# A nanobody against a Eubacteriales phosphotransferase system protein

## The starting interface

The starting design is a 118-residue nanobody (VHH) that rests its framework and CDR loops against the helical surface of a phosphotransferase system protein from Eubacteriales. The target sequence may be a single domain of that protein.

Target: MKKEIIKVELKNGLEATPAAMLVQVASTYDSKIYLQSEDGTVKVNAKSIMGMMSMGLLAGENVVVTAEGNDENAAVEGIAQYLSGKDPVK

Starting design: EVQLQESGGGLVQAGGSLRLSCAASGSIFRILIMGWYRQAPGKQREVVAVITSGGETFYVDSVKGRFTISRDNAKNTVYLQMNSLKPEDTAVYYCNVIASRGRRFIEWGKGTLVTVSS

Predicted complex (target, then binder):
Amino acid sequence: MKKEIIKVELKNGLEATPAAMLVQVASTYDSKIYLQSEDGTVKVNAKSIMGMMSMGLLAGENVVVTAEGNDENAAVEGIAQYLSGKDPVK
Amino acid sequence: EVQLQESGGGLVQAGGSLRLSCAASGSIFRILIMGWYRQAPGKQREVVAVITSGGETFYVDSVKGRFTISRDNAKNTVYLQMNSLKPEDTAVYYCNVIASRGRRFIEWGKGTLVTVSS
């Protein structure tokens, strides 16, 4: 299992479009991926569009990313790159 | 191989309507999520509407009440009915699928241009 705390650096946080795009990024990995609020009150499957749309992380907040599978390191890195403002569409 | 083909774009006057279609074809696969995204000149691509295999939908606030996403699972086709079009809806509209053939994969369409004139 790979677990990292990632700061949300998206200018407007995890609003609708970034949330939808993050589901796309997460869906490219075989690993099971979860995002959890730092206080533990919200935990969502990163591959669930409805879950990710409801998570509501603000810019500057931390999120706990966990991935478990054959590509877990790549999965966490891909999620982290997107949360730091990198565009995943290319 | 899975191919996505959008259709239905074009030039329309403000207040008008268009219906976009996107058909997925190719090897046997199961479509999990279908969606429409758009990219206006000089802007980043943004989500417009998403529909799950169970029929749950999401719309960005700027299109709620005007746009309707739907899907025909038998035809692997997603539709976007766009009513009350505004000049700010002008963009290239892309369809997108998240699908499974054992493993999940993503396909994007090439896009269809929608131009709304005032």
């Amino acid at each position: 299992m790979k677990k990292e705390i990632i700061k949300v650096e998206l200018k407007n946080g995890l609003e609708a479009t970034p949330a939808a795009m993050l589901v796309q990024v997460a869906s490219t990995y075989d690993s099971k991926i979860y995002l959890q609020s730092e206080d533990g009150t919200v935990k969502v499957n990163a591959k669930s569009i409805m879950g990710m749309m409801s998570m509501g992380l603000l810019a500057g907040e931390n999120v706990v990313v966990t991935a478990e599978g054959n590509d877990e390191n790549a999965a966490v890195e891909g999620i982290a790159q997107y949360l730091s403002g990198k565009d995943p569409v290319k | 191989e899975v191919q996505l083909q959008e259709s239905g774009g074009g030039l329309v006057q403000a207040g008008g309507s268009l219906r976009l279609s996107c058909a997925a074809s190719g090897s046997i696969f199961r479509i999990l999520i279908m969606g429409w995204y758009r990219q206006a000149p000089g802007k980043q691509r943004e989500v417009v509407a998403v529909i799950t295999s169970g029929g749950e939908t999401f719309y960005v606030d700027s299109v709620k009440g005007r746009f309707t996403i739907s899907r025909d699972n038998a035809k692997n086709t997603v539709y976007l009915q766009m009513n009350s079009l505004k000049p700010e809806d002008t963009a290239v509209y892309y369809c997108n699928v998240i699908a499974s053939r054992g493993r999940r994969f993503i396909e994007w369409g090439k896009g269809t241009l929608v131009t709304v004139s005032s």

Every structure here is a model, and every outcome is a prediction computed from the modeled interface, not a measurement. Residues are numbered sequentially along each chain, with no antibody numbering scheme.

The binder's framework residues Tyr37, Arg45, Glu46, Val47 and Trp108 cover the target's helical stretch from Ala16 to Met21, and Tyr37 also hydrogen bonds to target Gln24. CDR3 runs past target Gln24, Ser27 and Thr28 toward Asp30. CDR1 and CDR2 meet a hydrophobic patch formed by target Ile49, Met50 and Met53.

Each design is made from the best one so far, called the reference, and compared with it. At first the reference is the starting design.

## Around target Gln24 and Ile49

The first design has glutamine in place of Asn96, a CDR3 residue that hydrogen bonds to target Gln24. Its predicted affinity is far lower, and it has no reliable pose. Glutamine keeps the amide but adds a methylene, which may be awkward to accommodate among these particular neighbors.

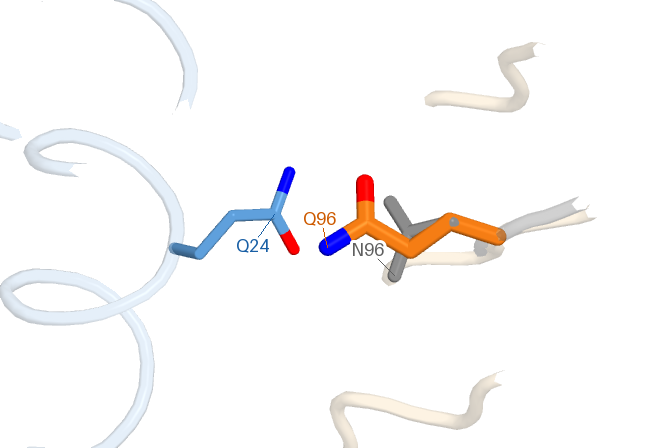
Glutamine in place of Asn96 near target Gln24, overlaid on the reference pose, with the old side chain gray, the new one orange and the target blue. These views use one predicted model apiece and draw its polar contacts as dashes; the text counts only contacts that most of the models share.

Next, isoleucine replaces both Val50, which lies against target Ile49, and Asn96, the partner of target Gln24. The pair is expected to hurt badly, and the binder's placement becomes uncertain. Isoleucine cannot make the amide's hydrogen bond and adds bulk at position 50, so either mutation could be responsible.

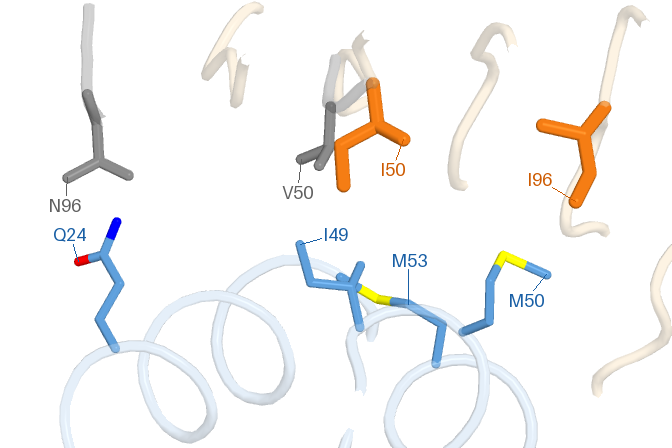
Isoleucine in place of Val50 and Asn96, with target Gln24, Ile49, Met50 and Met53.

## CDR2 and the hydrophobic patch

Another design puts tyrosine in place of Val50, beside target Ile49, and threonine in place of Phe58, whose ring contacts target Ala16 and Met53. It scores far below the reference, with no dependable pose. Moving the aromatic bulk may crowd one site while leaving the other underfilled.

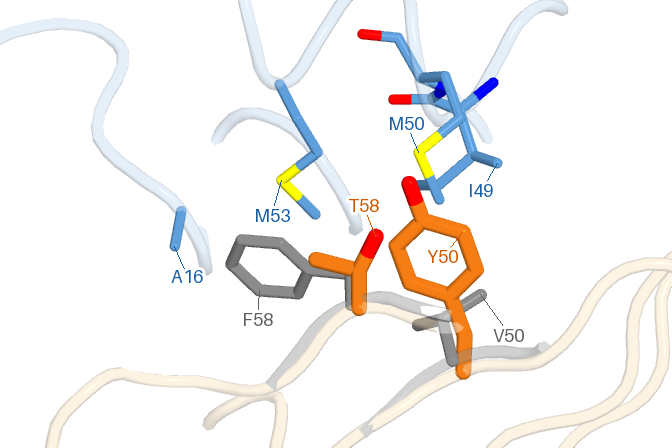
Tyrosine in place of Val50 and threonine in place of Phe58, overlaid on the reference pose near target Ala16, Ile49, Met50 and Met53.

Leucine in place of Phe58 is then paired with proline in place of Arg104. The phenylalanine covers target Ala16 and Met53, while the arginine touches target Ser27 and Lys47 and hydrogen bonds to the Lys47 backbone. This is expected to be a much weaker binder, and the model cannot place it with confidence. Leucine offers less surface than the ring, and proline may constrain CDR3 as well as removing the hydrogen bond.

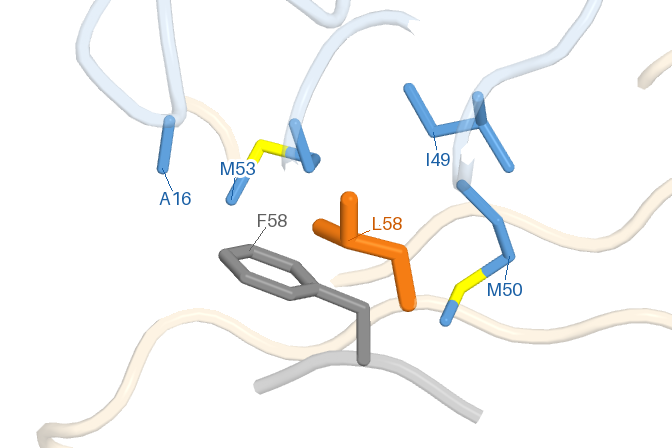
Leucine in place of Phe58, with target Ala16, Ile49, Met50 and Met53.

The following design has phenylalanine in place of Thr52, which only grazes target Ile49 and Met50, and valine in place of Phe58, over target Ala16 and Met53. Predicted affinity falls sharply and no clear pose emerges. A ring at position 52 apparently does not substitute for one at 58, and it could be an obstacle itself.

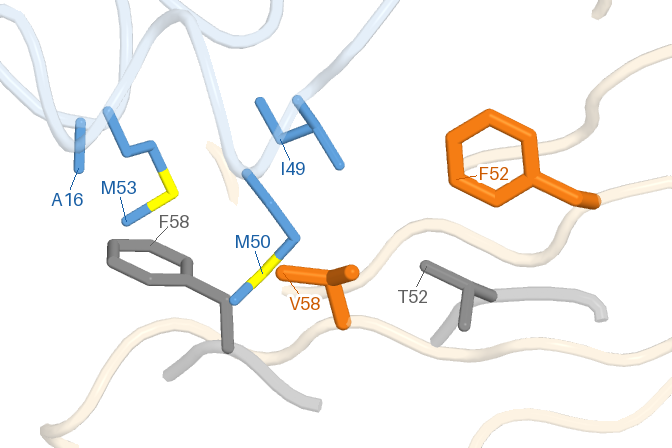
Phenylalanine in place of Thr52 and valine in place of Phe58, near target Ala16, Ile49, Met50 and Met53.

Both binder residues that rest on target Ile49 change next, with leucine in place of Ile33 and methionine in place of Val50. The combination is predicted to weaken binding greatly, leaving the pose unresolved. Both remain hydrophobic, so shape may be what matters: each loses a beta branch and gains flexibility.

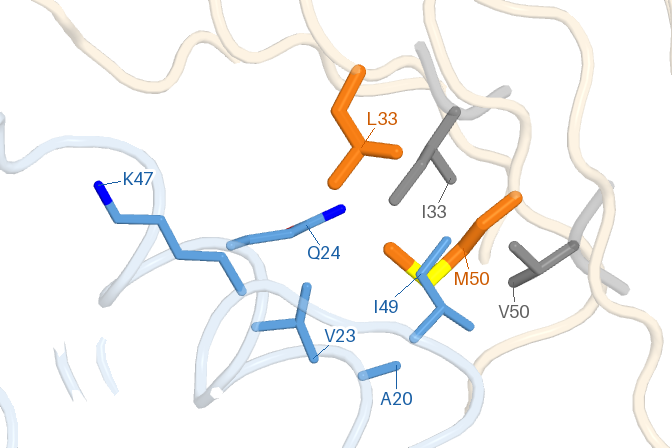
Leucine in place of Ile33 and methionine in place of Val50, with target Ala20, Val23, Gln24, Lys47 and Ile49.

Isoleucine in place of Phe58 comes with asparagine in place of Ile98, altering the contacts with target Ala16 and Met53 and with target Gln24 and Ser27, respectively. The design scores well below the reference and lacks a trustworthy pose. Nonpolar surface is lost at both sites, which may loosen CDR2 and CDR3 together.

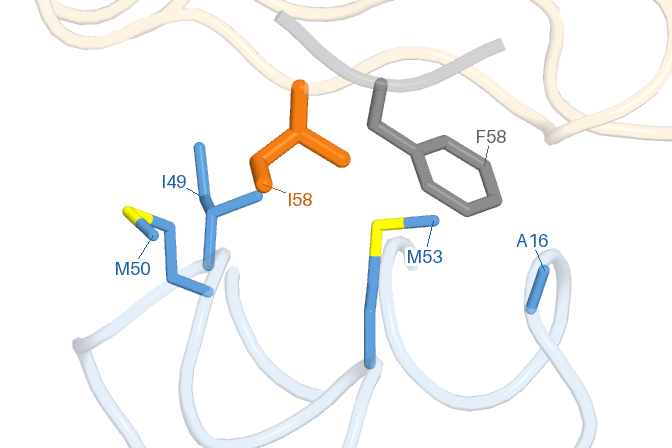
Isoleucine in place of Phe58, with target Ala16, Ile49, Met50 and Met53.

A further design has glycine in place of Phe58, the ring on target Ala16 and Met53, and tyrosine in place of Arg103, which forms a salt bridge with target Asp30. These mutations are expected to hurt severely, and the pose is uncertain. Glycine leaves no side chain to pack and tyrosine has no positive charge, so both could contribute.

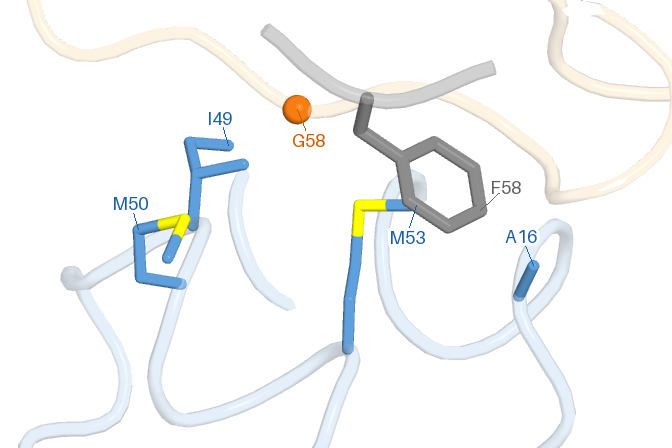
Glycine in place of Phe58, with target Ala16, Ile49, Met50 and Met53.

## The CDR loops around the rim

In CDR3, one design puts serine in place of Ile98, which contacts target Gln24 and Ser27, and leucine in place of Arg104, which contacts target Ser27 and Lys47. Predicted affinity is lower, and the binder shifts on the target. Ser98 touches target Gln24 and hydrogen bonds to its side chain and backbone, while Leu104 settles on target Thr28. Binder Ile33 picks up target Gln24 and binder Phe58 picks up target Ile49, but binder Glu56 leaves target Met50. The new hydrogen bonds may not repay the packing that is lost.

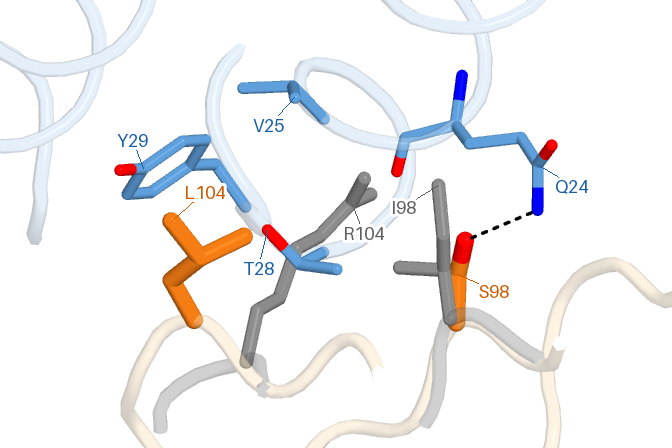
Serine in place of Ile98 and leucine in place of Arg104, with the old binder overlaid on the new pose near target Gln24, Val25, Thr28 and Tyr29.

Asparagine in place of Arg103 changes only the residue paired with target Asp30. It is predicted to weaken binding and gives no settled pose. A short, neutral amide cannot form the salt bridge, which probably helps to anchor CDR3 in this reference.

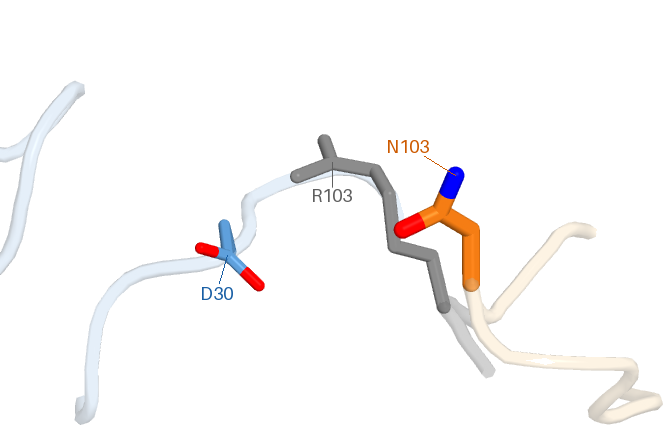
Asparagine in place of Arg103, overlaid on the reference pose beside target Asp30.

In CDR1, serine goes in place of Arg30, a binder residue with no consistent target contact. The design scores below the reference, and its pose is unreliable. The contacts do not explain this result.

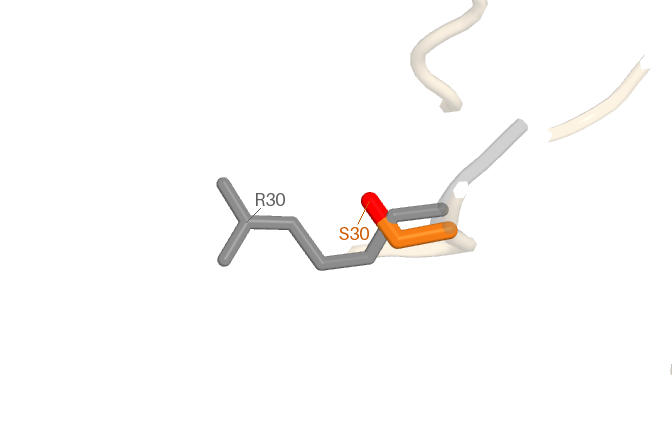
Serine in place of binder Arg30, overlaid on the reference pose, with no target residue near enough to draw.

Leucine in place of Phe58 is now combined with tyrosine in place of Arg103, changing the residues that meet target Ala16 and Met53 and target Asp30. A much weaker binder is expected, and the model finds no convincing placement. The likely costs are the flat ring and the charge pair, in unknown proportions.

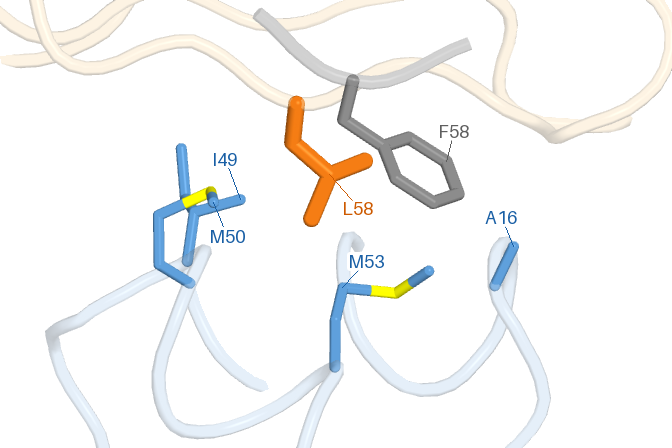
Leucine in place of Phe58, near target Ala16, Ile49, Met50 and Met53.

The next design has tryptophan in place of Thr57, which just brushes target Met50, and histidine in place of Arg103, the partner of target Asp30. This is expected to hurt, and the pose is again in doubt. Histidine is shorter than arginine and mostly neutral, so a lost salt bridge could account for the drop. The tryptophan's own effect is unknown.

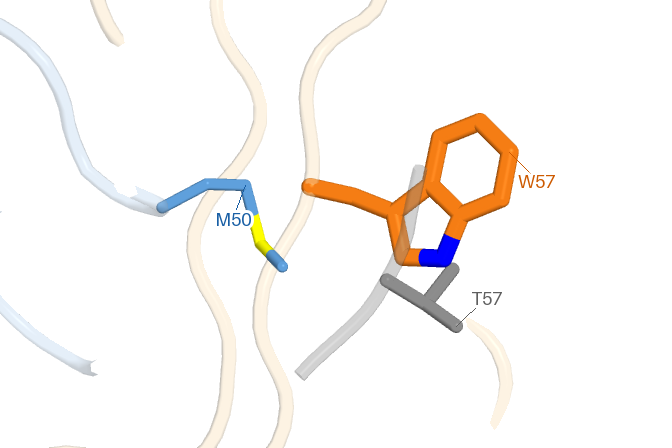
Tryptophan in place of Thr57, beside target Met50.

Leucine in place of Phe58, over target Ala16 and Met53, is also tried alone. Predicted affinity is far lower, with no reliable pose. This mutation therefore suffices for a large loss, suggesting that the patch needs the broad face of a ring as well as hydrophobicity. That fits every other replacement at position 58. The starting design is still the reference.

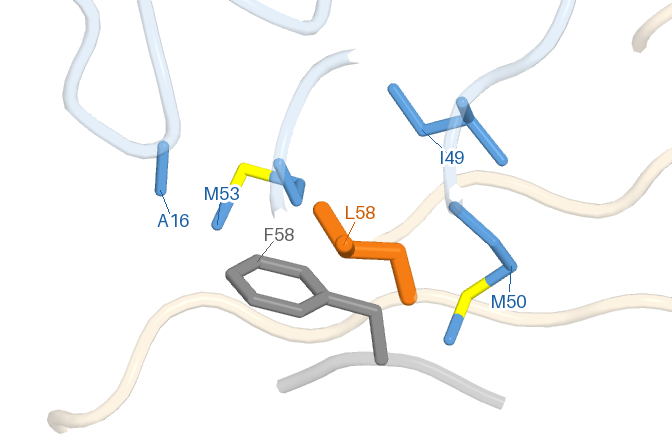
Leucine in place of Phe58 as a single mutation, with target Ala16, Ile49, Met50 and Met53.

## CDR3 along the Gln24 helix

One design has leucine in place of Ile98, which lies on target Gln24 and Ser27, and arginine in place of Ile106, which lies on target Gln24 and Thr28. It is expected to be a stronger binder and becomes the reference.

Leu98 keeps its predecessor's contacts and adds target Thr28. Arg106 stays against target Gln24 and reaches the backbone of target Lys90 with a hydrogen bond. Binder Arg104 gains target Thr28 and a bond to the Ser27 backbone, while binder Tyr37 gains target Thr17 and loses its bond to Gln24. Wider coverage of the helix and a link to the target's C-terminal tail may both help, though their effects cannot be separated.

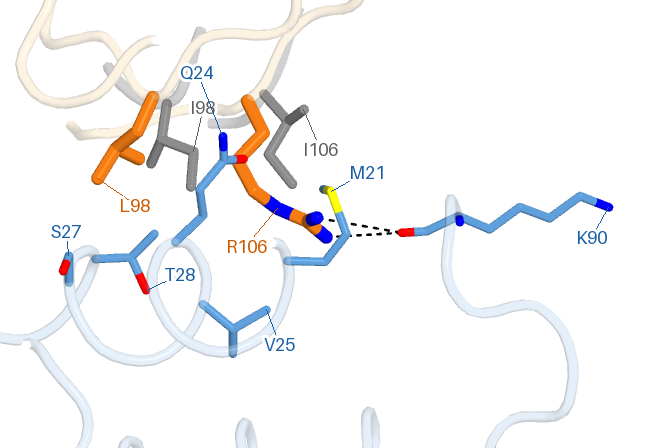
Leucine in place of Ile98 and arginine in place of Ile106, with the old binder overlaid on the new pose near target Met21, Gln24, Ser27, Thr28 and Lys90.

Tyrosine in place of Arg104 follows. In the new reference, this arginine rests on target Thr28, hydrogen bonds to the backbone of target Ser27 and Tyr29, and forms a salt bridge with target Asp30. The mutation is predicted to strengthen binding greatly and is carried forward.

Tyr104 retains only the Thr28 contact. Binder Ile33, Glu56 and Arg106 gain packing on target Val23, Ser48 and Met21, respectively, while binder Val47 leaves target Ala20 and binder Leu98 leaves target Ser27. The local contacts alone do not explain the gain. Perhaps a fairly rigid ring on Thr28 lets the whole binder seat better than a flexible, charged chain does.

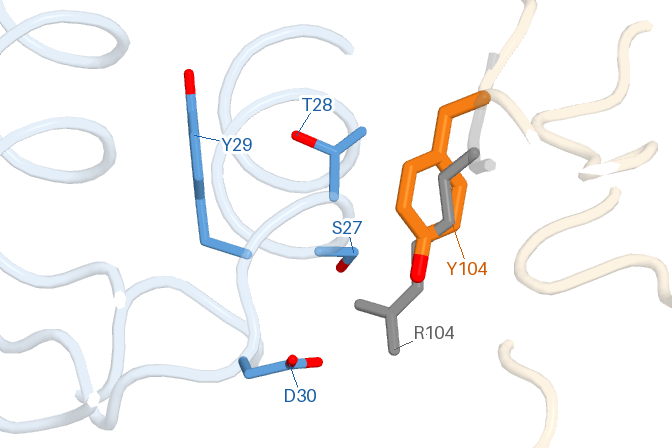
Tyrosine in place of Arg104, with target Ser27, Thr28, Tyr29 and Asp30.

## Contacts across CDR1, CDR2 and CDR3

The next design puts serine in place of Glu56 and glycine in place of Arg106. By now Glu56 lies along target Ser48, Ile49 and Met50, hydrogen bonding to Ser48 and to the backbone of the other two. Arg106 contacts target Met21 and Val89, hydrogen bonds to Gln24 and the Met21 backbone, and forms a salt bridge with Asp87.

The design scores far below the reference and has no dependable pose. Serine is probably too short to keep the glutamate's bonds, and glycine removes the arginine side chain altogether, so anchors on opposite sides of the interface may be lost at once.

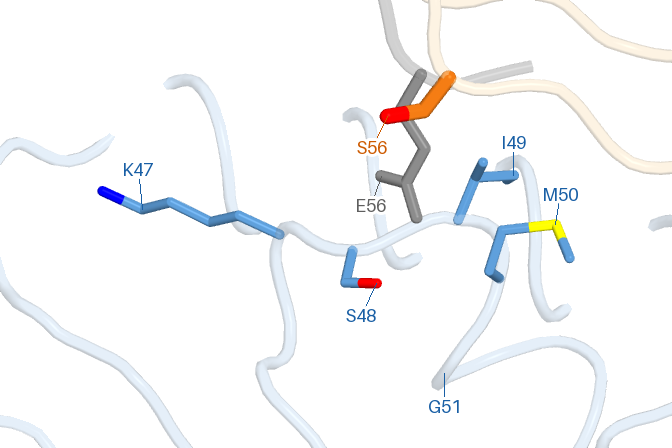
Serine in place of Glu56, with target Lys47, Ser48, Ile49, Met50 and Gly51.

Another design has isoleucine in place of Thr57, which skims target Ile49 and Met50, and glutamine in place of Asn96, which hydrogen bonds to target Gln24. Predicted affinity is higher, and both mutations enter the reference.

Ile57 still makes only glancing contact, Gln96 keeps the bond to target Gln24, and binder Ile33 loses target Val23. These contacts offer no clear reason for the gain. Glutamine at 96 was predicted to be very costly in the starting design, so the remodeled CDR3 may now accommodate it, or Ile57 may outweigh its cost.

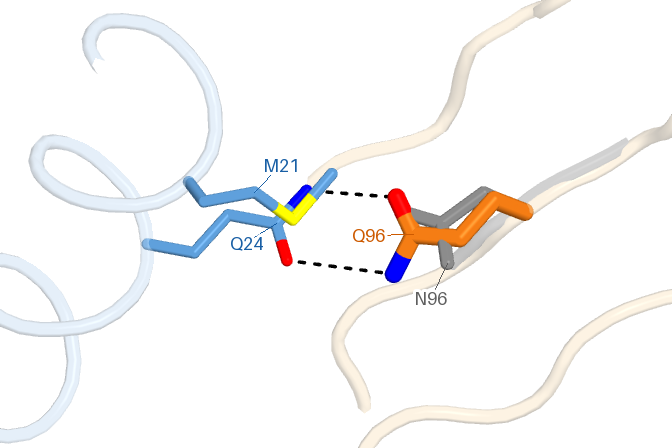
Glutamine in place of Asn96, with target Met21 and Gln24.

Threonine in place of Ile33, which now sits on target Gln24, is paired with glutamate in place of Tyr104, which sits on target Thr28. The pair is expected to hurt greatly, and the pose becomes uncertain, so neither is kept. Both reduce nonpolar surface against the helix, and the glutamate may also be repelled by nearby target Asp30.

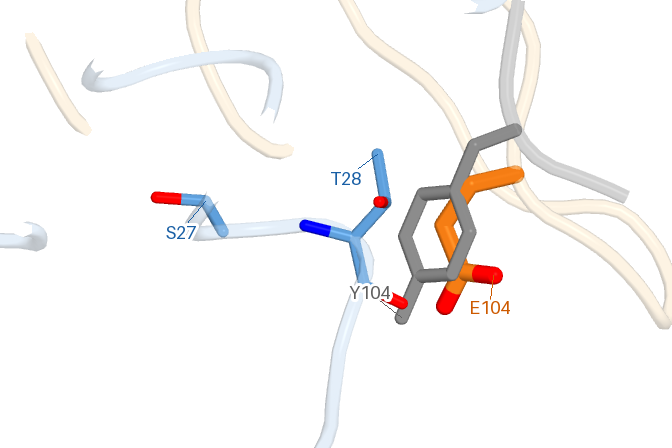
Glutamate in place of Tyr104, with target Ser27 and Thr28.

## The whole interface

The best design has isoleucine in place of Thr57, glutamine in place of Asn96, leucine in place of Ile98, tyrosine in place of Arg104 and arginine in place of Ile106. Its predicted affinity is far higher than that of the starting design, and its interface is modeled with confidence.

Final design: EVQLQESGGGLVQAGGSLRLSCAASGSIFRILIMGWYRQAPGKQREVVAVITSGGEIFYVDSVKGRFTISRDNAKNTVYLQMNSLKPEDTAVYYCQVLASRGRYFREWGKGTLVTVSS

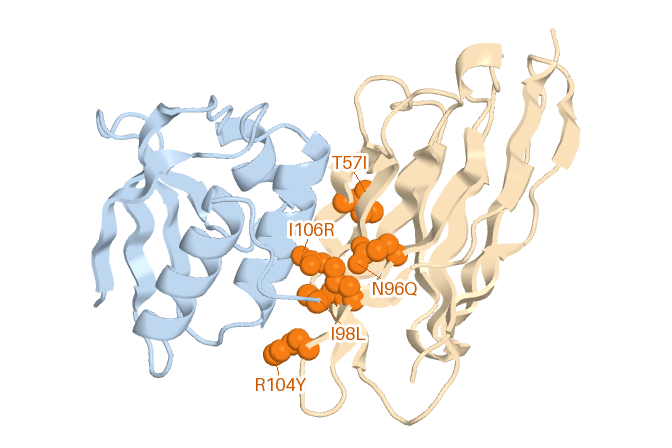
The final complex, with the target pale blue, the binder pale orange and the side chains that differ from the start as orange spheres.

## What the target wants from a binder

Along the target's Ala16 to Thr28 helix, the predictions favor broad packing with well-placed hydrogen bonds. Binder Tyr37, Val47 and Trp108 cover target Ala16, Thr17 and Met21 between them. Target Gln24 is the hub, with binder Ile33 and Leu98 packed against it and an amide at 96 bonded to it. Whether that amide should be asparagine or glutamine appears to depend on the rest of the binder.

Over target Thr28, the predictions favor tyrosine at binder position 104, the clearest single gain. A long, positive side chain at 106 suits the stretch from target Met21 and Gln24 to Asp87 and Val89, although it was never tested alone.

On the target's Ile49, Met50 and Met53 patch, the predictions favor phenylalanine at binder position 58, a compact valine at 50, and a glutamate at 56 that reaches target Ser48 and the adjoining backbone.

Above all, they argue against a smaller, nonaromatic residue at 58. On evidence from paired mutations, they also discourage more bulk at 50, small polar residues at 33 and 98, short side chains at 56 and 106, and an acid at 104. Binder Arg30 and Arg103 are best retained, since replacing either lowers the starting design's predicted affinity, even though neither is among the final design's main contacts.